The target is the stress response protein SCP2 from Nocardia.

Target sequence: MSDASTEVLLDDFENKGRWELGGDGASKTHLTTFAEGAPGKRPGVYADGAAGADHRALVLLIRSATEDLEVDLVAKPGRGFAVPGKLGALNLWVRSPHASIEISADLGEEARDLLLGTVSADGEWQRVQGRPGDPIAEAALLGLQIRLTEVIKREGEVMILLDDLTAHIEP

Starting minibinder sequence: GIRRVYIRAEQYKEALVRDLRYNGFVPRRLSENEYVIEYDEDENEFDGLEIKMIVFLYPGAKVIEVQ

The predicted pose of the binder on its target:
Amino acid sequence: MSDASTEVLLDDFENKGRWELGGDGASKTHLTTFAEGAPGKRPGVYADGAAGADHRALVLLIRSATEDLEVDLVAKPGRGFAVPGKLGALNLWVRSPHASIEISADLGEEARDLLLGTVSADGEWQRVQGRPGDPIAEAALLGLQIRLTEVIKREGEVMILLDDLTAHIEP
Amino acid sequence: GIRRVYIRAEQYKEALVRDLRYNGFVPRRLSENEYVIEYDEDENEFDGLEIKMIVFLYPGAKVIEVQ
């Protein structure tokens, strides 16, 4: 394993209370959690059925979703995620079984729309990573921006799961 | 009004029921592998969607009917 940079956990999404909804899709969206998280987390309900707060992923439930709908997760005032040192990359686990999506991070004036990646509607956990052009000293993560690029569920009922938001810190 | 979601669950039925209860729903067992969940669609507009999506997340579970 390379140790040229350090990976730190910013949010494990065990508690949905750090986030509030924004964007045009906010009124169509409900936040909840699910008792099975991204790969590498402690085993959840799929492995042996034990539900617990330490196995959870954040879930966005969207009704009447359409293409180009945007839903933001905004860090609550005073709850932004200060990134130690120089931010070299952000990583996020995503599962999106009903829609293809594009996810970006809001790092404030330094990078309002840092693309983390696109996730296809296949229902598997995928890890996305976004890298600013230059590492950002004293970065603060203000939010995540999710745009639905394709909705495949015919009633527009979409679920998106997020887990383990991490940062790579440059030396 | 009151809506009823009928579900069938096998492999993960205990975990599914626990997760539904964690989220404030009260599944009532109809048979070994079948449950009904009632919710008031006028009280919370997301309850029906949340029930369906929780069920979706448990392999082998499915919504049979919504009344």
């Amino acid at each position: 394993m390379s140790d040229a940079s350090t990976e730190v956990l910013l949010d494990d999404f065990e508690n949905k209370g750090r986030w509030e909804l924004g964007g045009d899709g906010a009124s169509k969206t409900h936040l909840t959690t699910f008792a099975e998280g991204a790969p590498g987390k402690r085993p959840g309900v799929y492995a042996d059925g034990a539900a617990g707060a330490d196995h959870r992923a954040l879930v966005l439930l969207i009704r009447s979703a359409t293409e180009d709908l945007e839903v933001d997760l905004v860090a609550k005032p005073g709850r932004g995620f200060a990134v130690p040192g120089k931010l070299g990359a952000l990583n996020l686990w995503v599962r999106s079984p009903h829609a293809s999506i594009e996810i970006s991070a809001d790092l404030g004036e330094e990078a309002r729309d840092l693309l983390l990646g696109t996730v296809s509607a296949d229902g598997e956990w995928q890890r996305v990573q976004g890298r600013p052009g230059d590492p950002i000293a004293e970065a603060a993560l203000l939010g995540l921006q999710i745009r639905l690029t394709e909705v495949i569920k015919r009633e527009g009922e979409v679920m998106i799961l997020l887990d383990d938001l991490t940062a790579h810190i440059e030396p | 009004g009151i809506r009823r979601v009928y579900i069938r669950a096998e492999q993960y039925k205990e975990a599914l029921v626990r997760d539904l209860r964690y989220n404030g729903f009260v599944p009532r067992r109809l048979s070994e592998n079948e449950y009904v969940i009632e919710y008031d669609e006028d009280e919370n507009e997301f309850d029906g969607l949340e029930i369906k999506m929780i069920v979706f997340l448990y392999p082998g579970a499915k919504v049979i009917e919504v009344q």

All structures and binding outcomes described here are computed predictions, not measurements.

Is Glu50Met, in the binder's second helix, likely to be harmful to binding? No, it is predicted to help. Glu50 hydrogen-bonds to the target's His30 and Thr32 and rests against its Leu61. Methionine gives up those bonds and lies against target His30, Phe34 and Leu61, which suggests that a flexible, nonpolar side chain suits this strand surface better than a charge. Elsewhere, binder Asn23 and Ile54 come into contact with target Phe34, while binder Tyr12 and Ala15 let go of target Tyr46 and Val45. Met50 enters the parent sequence, the best design so far, on which the next trial builds.

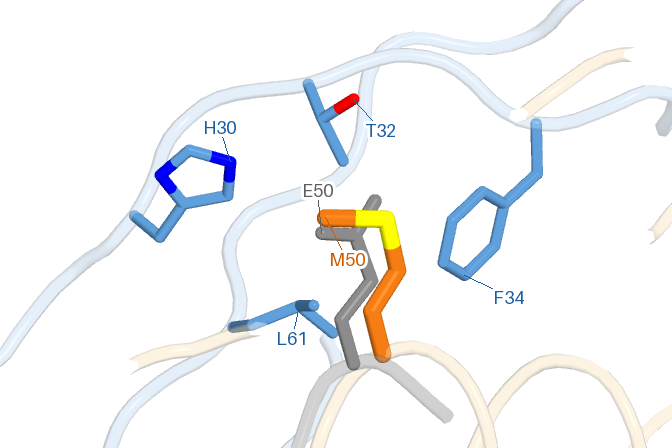
Glu50Met beside target His30, Thr32, Phe34 and Leu61, with the old side chain in gray, the new one in orange and the target's residues in blue. Each close-up shows one of several predicted models, with close polar atoms joined by dashes; the text counts only contacts that most of the models share.

Can you tell whether Met53Asn affects how the binder binds the target? It seems to: predicted binding weakens sharply. Met53, a turn further along the second helix, nestles among the target's Phe34, Leu61, His98, Glu157, Val158 and Met159. With asparagine, the binder cannot be placed reliably, so there are no new contacts to inspect. A short, polar amide is probably a poor filling for this largely hydrophobic site. Met53 stays.

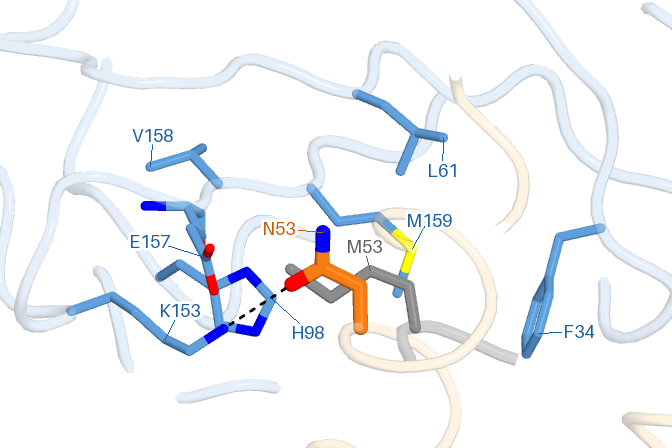
Met53Asn with target Phe34, Leu61, His98, Glu157, Val158 and Met159.

Does the binder bind the target better with Phe56Leu? No, it is predicted to bind far worse. From the second helix, the Phe56 ring covers the target's loop residues Pro97 and His98, along with its Met159. Leucine only grazes Met159, and the binder shifts: its Leu49 loses target Leu61 and its Asp19 meets target Phe34. Hydrophobicity alone is apparently not enough here without the reach and broad face of the ring. The parent sequence keeps Phe56.

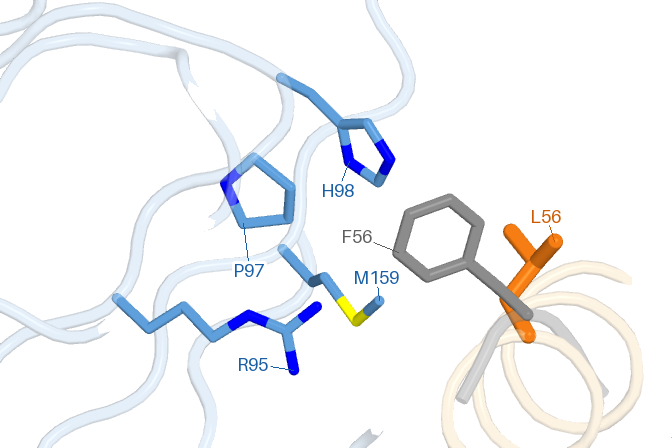
Phe56Leu with target Arg95, Pro97, His98 and Met159.

Does Ile54Met undermine what the parent sequence already does well? No, the prediction is that it builds on it. Both side chains at this second-helix position touch target Phe34, and the only other change is that binder Met50 stops touching that ring. The contacts therefore do not explain the gain, though an unbranched side chain may sit more comfortably in a helix than a beta-branched one. Met54 is carried forward alongside Met50.

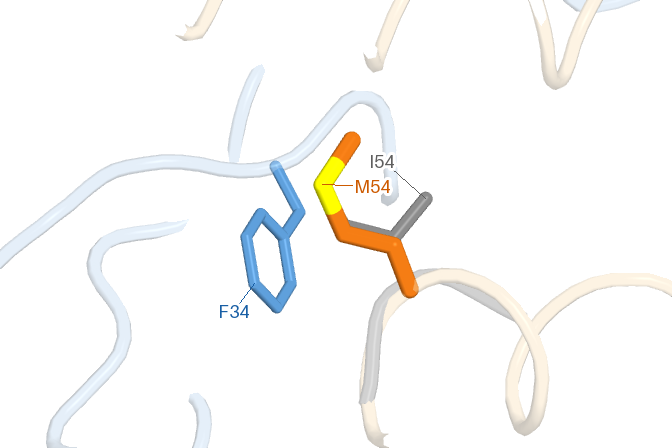
Ile54Met next to target Phe34.

Could Met53Tyr cost the binder some of its grip? No, the modelled grip stays about as before. Tyrosine keeps methionine's contacts with target Leu61, His98, Glu157, Val158 and Met159, and adds a hydrogen bond to the backbone of Glu157. Meanwhile, binder Phe46 picks up target Leu61, and binder Phe56 loses target His98. Set beside the asparagine trial, this suggests that the site needs a sizable nonpolar surface, which a ring can also supply. With no clear gain, Met53 remains.

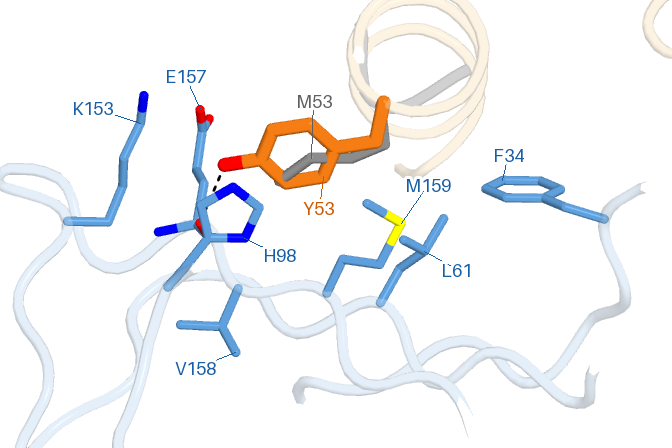
Met53Tyr among target Phe34, Leu61, His98, Glu157, Val158 and Met159.

Does the Asp19Thr variant still hold onto the target as well as before? No, it is expected to hold on far less well. Asp19, in the binder's first helix, forms a salt bridge with target Arg56, touches target Ala35 and hydrogen-bonds to that alanine's backbone. Threonine retains only the backbone bond, and a new contact between binder Met53 and target Phe34 does not compensate. The missing charge pair is the likeliest cause, and the substitution is dropped.

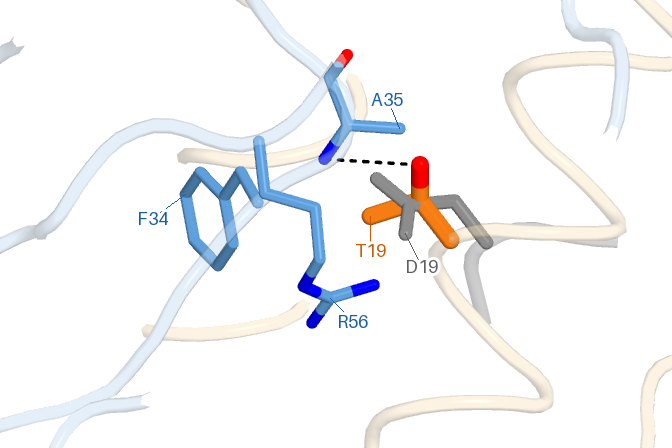
Asp19Thr with target Phe34, Ala35 and Arg56.

Is Arg18Ser/Asp19Arg, in the first helix, likely to harm binding? Yes, it is predicted to be harmful. Binder Arg18 only brushes target Ala50, and serine makes no lasting contact. Arg19 leaves target Ala35 and Arg56, and with the binder docked differently it hydrogen-bonds to target His30 and pairs with target Glu157. Repulsion from Arg56 could explain the move, although this trial cannot separate the two substitutions. Neither is kept.

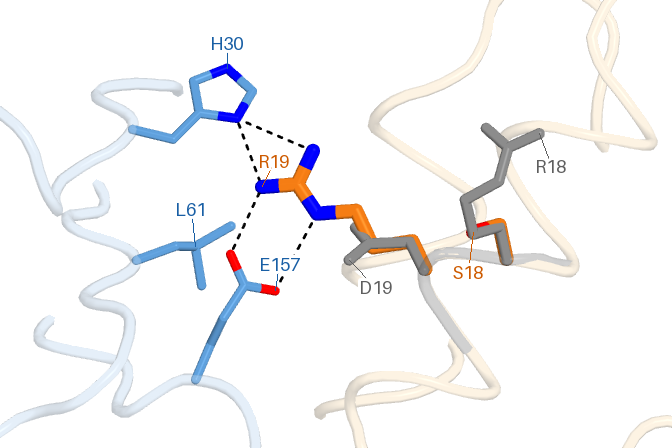
Arg18Ser/Asp19Arg with target His30, Leu61 and Glu157, the old binder laid onto the new pose.

Would you say that Leu49Gly affects binding? It seems to: computed binding is much weaker. Leu49, in the second helix, lies against the target's Leu61, Arg63 and Glu157, whereas the glycine variant yields no trustworthy bound arrangement. Glycine removes the side chain and also tends to destabilize helices, so either effect could be responsible. Leu49 stays in the parent sequence.

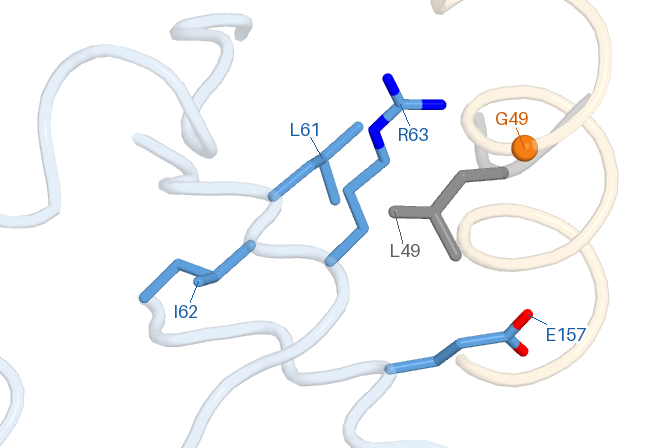
Leu49Gly with target Leu61, Ile62, Arg63 and Glu157.

Does the binder bind better with Leu57Tyr? No, the prediction is far worse. Leu57, late in the second helix, contacts the target's Phe34, Glu36, Met159 and Leu161. Tyrosine trades Met159 for target Ala35 and hydrogen-bonds to the backbone of Ala35 and Glu36. The contacts alone hardly explain so large a loss, but a bulkier ring with a polar tip may fit this hydrophobic spot poorly. Leu57 is retained.

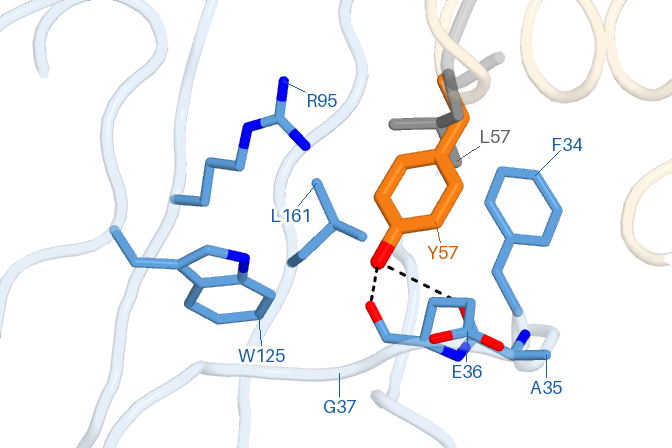
Leu57Tyr with target Phe34, Ala35, Glu36, Arg95, Trp125 and Leu161.

Does Asp19Met undermine the parent sequence's hold on the target? Yes, it is predicted to undermine it badly. Methionine settles against target Phe34 and Ala35, but makes neither the bond to the Ala35 backbone nor the salt bridge to target Arg56. Since threonine keeps that backbone bond and also fares far worse, the negative charge looks like the important feature. Asp19 remains.

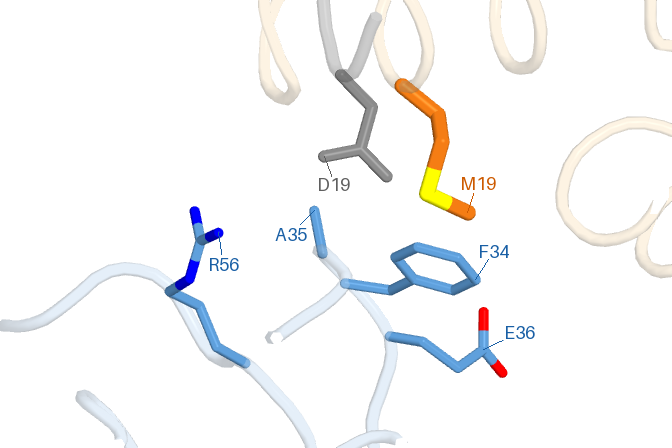
Asp19Met with target Phe34, Ala35, Glu36 and Arg56.

Could Tyr22Phe/Asn23His, in the first helix, cost the binder some of its grip? No, the predicted grip tightens. Phe22 leans on target Arg56 as tyrosine does, so that contact needs no hydroxyl. His23 keeps asparagine's contact with target Phe34 but exchanges a hydrogen bond to target Thr32 for one to the backbone of target Thr33. Binder Met53 also gains contact with Phe34. A snugger fit around that ring may be the benefit, though neither substitution can be credited alone. Both join the parent sequence.

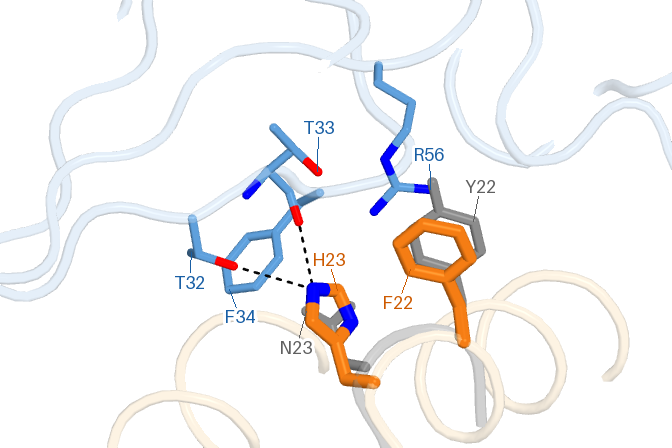
Tyr22Phe/Asn23His with target Thr32, Thr33, Phe34 and Arg56.

Does the His23Asp variant hold onto the target as well as its parent? No, in the model it holds on less well. Aspartate gives up histidine's contacts with target Thr33 and Phe34 and forms a salt bridge with target Arg56. At the same time, binder Asp19 loses its own bridge to Arg56 and its ties to target Ala35. The two carboxylates appear to compete for one arginine, so the new bridge comes at the expense of an existing anchor. His23 stays.

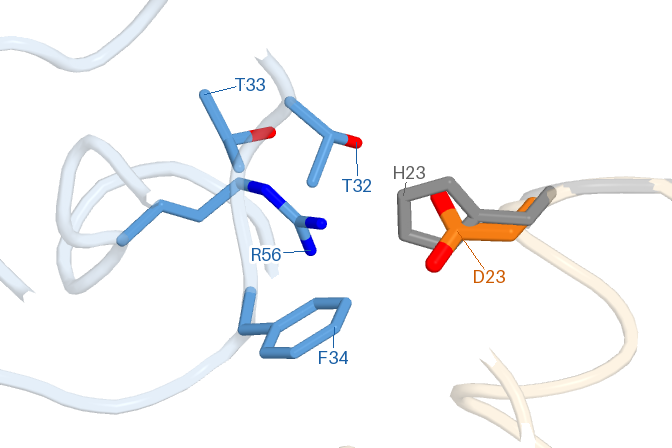
His23Asp with target Thr32, Thr33, Phe34 and Arg56.

Is Met50His likely to be harmful to binding? Yes, the predicted harm is large. In the current parent sequence, Met50 touches target His30, Thr32 and Leu61. Histidine keeps the latter two and hydrogen-bonds to Thr32, but loses His30. Among other adjustments, binder His23 leaves target Phe34 while binder Tyr58 reaches it. As with the original glutamate, a polar group bonding to Thr32 seems to be worth less than methionine's pliable, nonpolar packing. Met50 is kept.

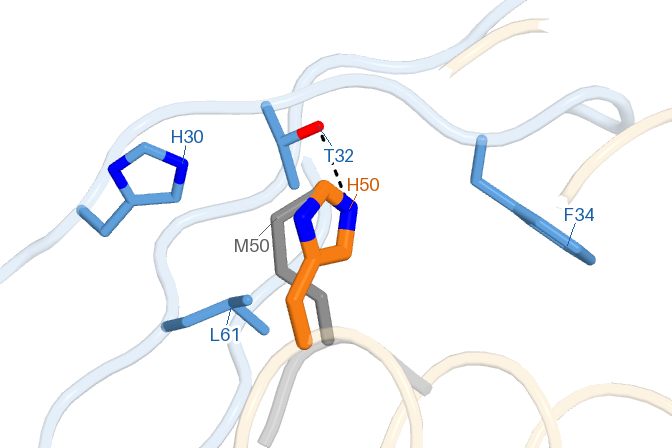
Met50His with target His30, Thr32, Phe34 and Leu61.

Can you tell whether Asp19Tyr/Met53Leu changes how the binder binds? It seems to: predicted binding falls steeply. The pair removes the charge that meets target Arg56 and puts a shorter, branched side chain into the site around target Phe34, Leu61 and Met159. No dependable complex emerges to show new contacts. Earlier trials suggest that losing Asp19 could suffice, so leucine's own effect is unknown. Neither substitution goes forward.

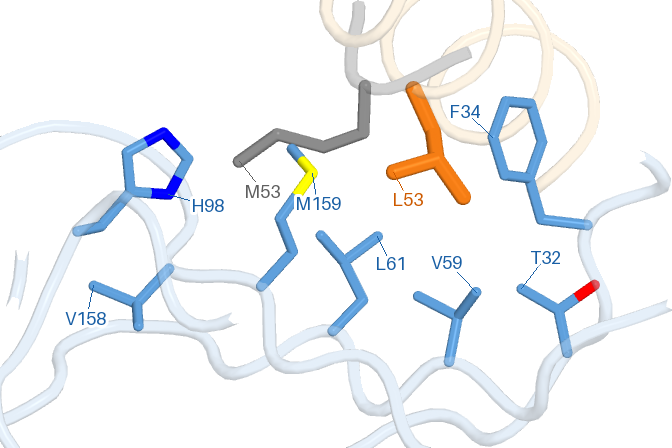
Met53Leu with target Thr32, Phe34, Val59, Leu61, His98, Val158 and Met159.

Does the binder bind better with Leu57Tyr now that Phe22 and His23 are in place? No, it is computed to bind worse. This time tyrosine preserves all of leucine's contacts, with target Phe34, Met159 and Leu161, and again bonds to the backbone of target Ala35 and Glu36. Binder His23 loses Phe34, and binder Lys52 moves away from the like-charged target Lys153. In both backgrounds the extra hydrogen bonds bring no net benefit, perhaps because accommodating the ring and burying its hydroxyl cost more than they return. Leu57 stays.

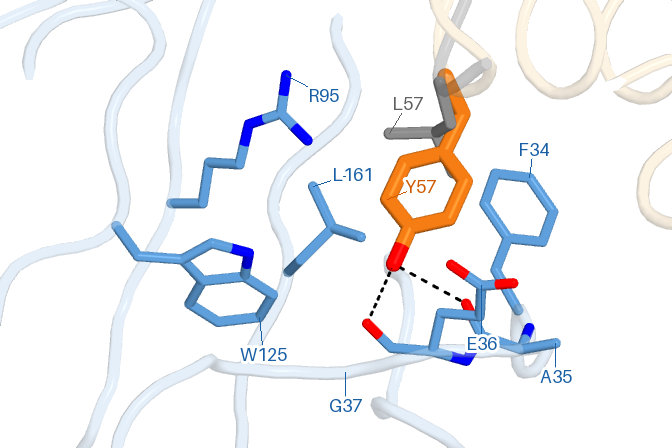
Leu57Tyr with target Phe34, Ala35, Glu36, Gly37, Trp125 and Leu161.

Does Lys52Asn/Met53Lys undermine what the parent sequence does well? Yes, severely, according to the prediction. Lys52, in the second helix, sits near target Lys153 but also forms a salt bridge with target Glu157, and asparagine lacks the charge behind both repulsion and attraction. Lys53 would bring a charge into the mostly hydrophobic site that methionine fills. That is a plausible culprit, but the variant has no reliable placement and the substitutions are not tried separately. Both are discarded.

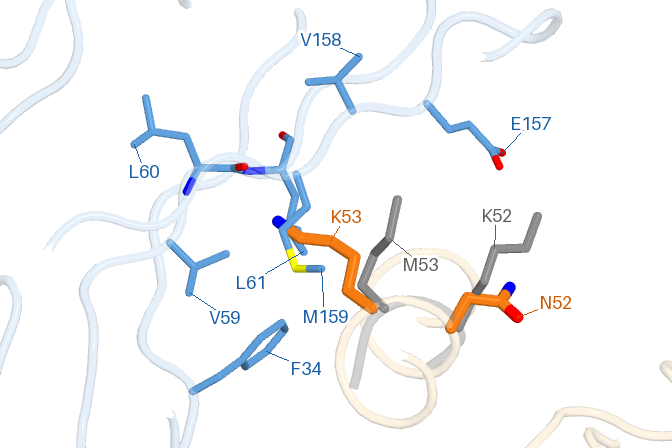
Lys52Asn/Met53Lys laid onto the parent's pose, with target Phe34, Val59, Leu61, Glu157, Val158 and Met159.

Could Phe46Tyr cost the binder some of its grip? No, the expected grip is about the same. Early in the second helix, either ring lies against the target's Lys28, Thr29, His30 and Arg63. Tyrosine adds hydrogen bonds to the backbone of Lys28 and Thr29, which may merely replace bonds to water. The parent sequence keeps Phe46.

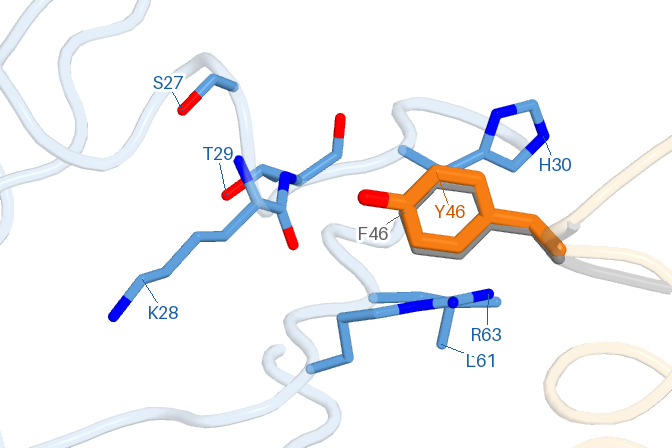
Phe46Tyr with target Lys28, Thr29, His30, Leu61 and Arg63.

The best design overall carries Tyr22Phe/Asn23His/Glu50Met/Ile54Met. It is predicted to bind far better than the starting design, and its interface is modelled with confidence.

Final sequence: GIRRVYIRAEQYKEALVRDLRFHGFVPRRLSENEYVIEYDEDENEFDGLMIKMMVFLYPGAKVIEVQ

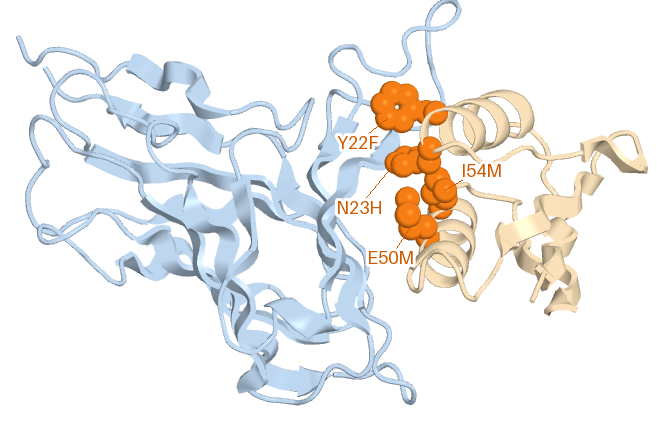
The whole final complex, with the target in pale blue, the binder in pale orange and the side chains of Tyr22Phe/Asn23His/Glu50Met/Ile54Met as orange spheres.

What, then, does this target want from a binder? The predictions favor a second helix with a broad nonpolar face. At its center, Met53 meets target Phe34, Leu61 and Met159, flanked by Leu49 and Met50 on target Leu61, Met54 on target Phe34, Phe56 on target Pro97 and His98, and Leu57 reaching target Leu161. A ring at binder position 46 covers target Lys28 to His30, and tyrosine serves about equally well there and at position 53. On the first helix, the predictions favor Asp19 paired with target Arg56, with Phe22 and His23 together beside it.

They disfavor removing the charge at binder position 19, adding a rival acid at 23, shrinking 49 or 56, and placing glutamate or histidine at 50, asparagine at 53 or tyrosine at 57. On this surface, well-fitted nonpolar packing and a well-placed salt bridge are predicted to count for more than additional hydrogen bonds.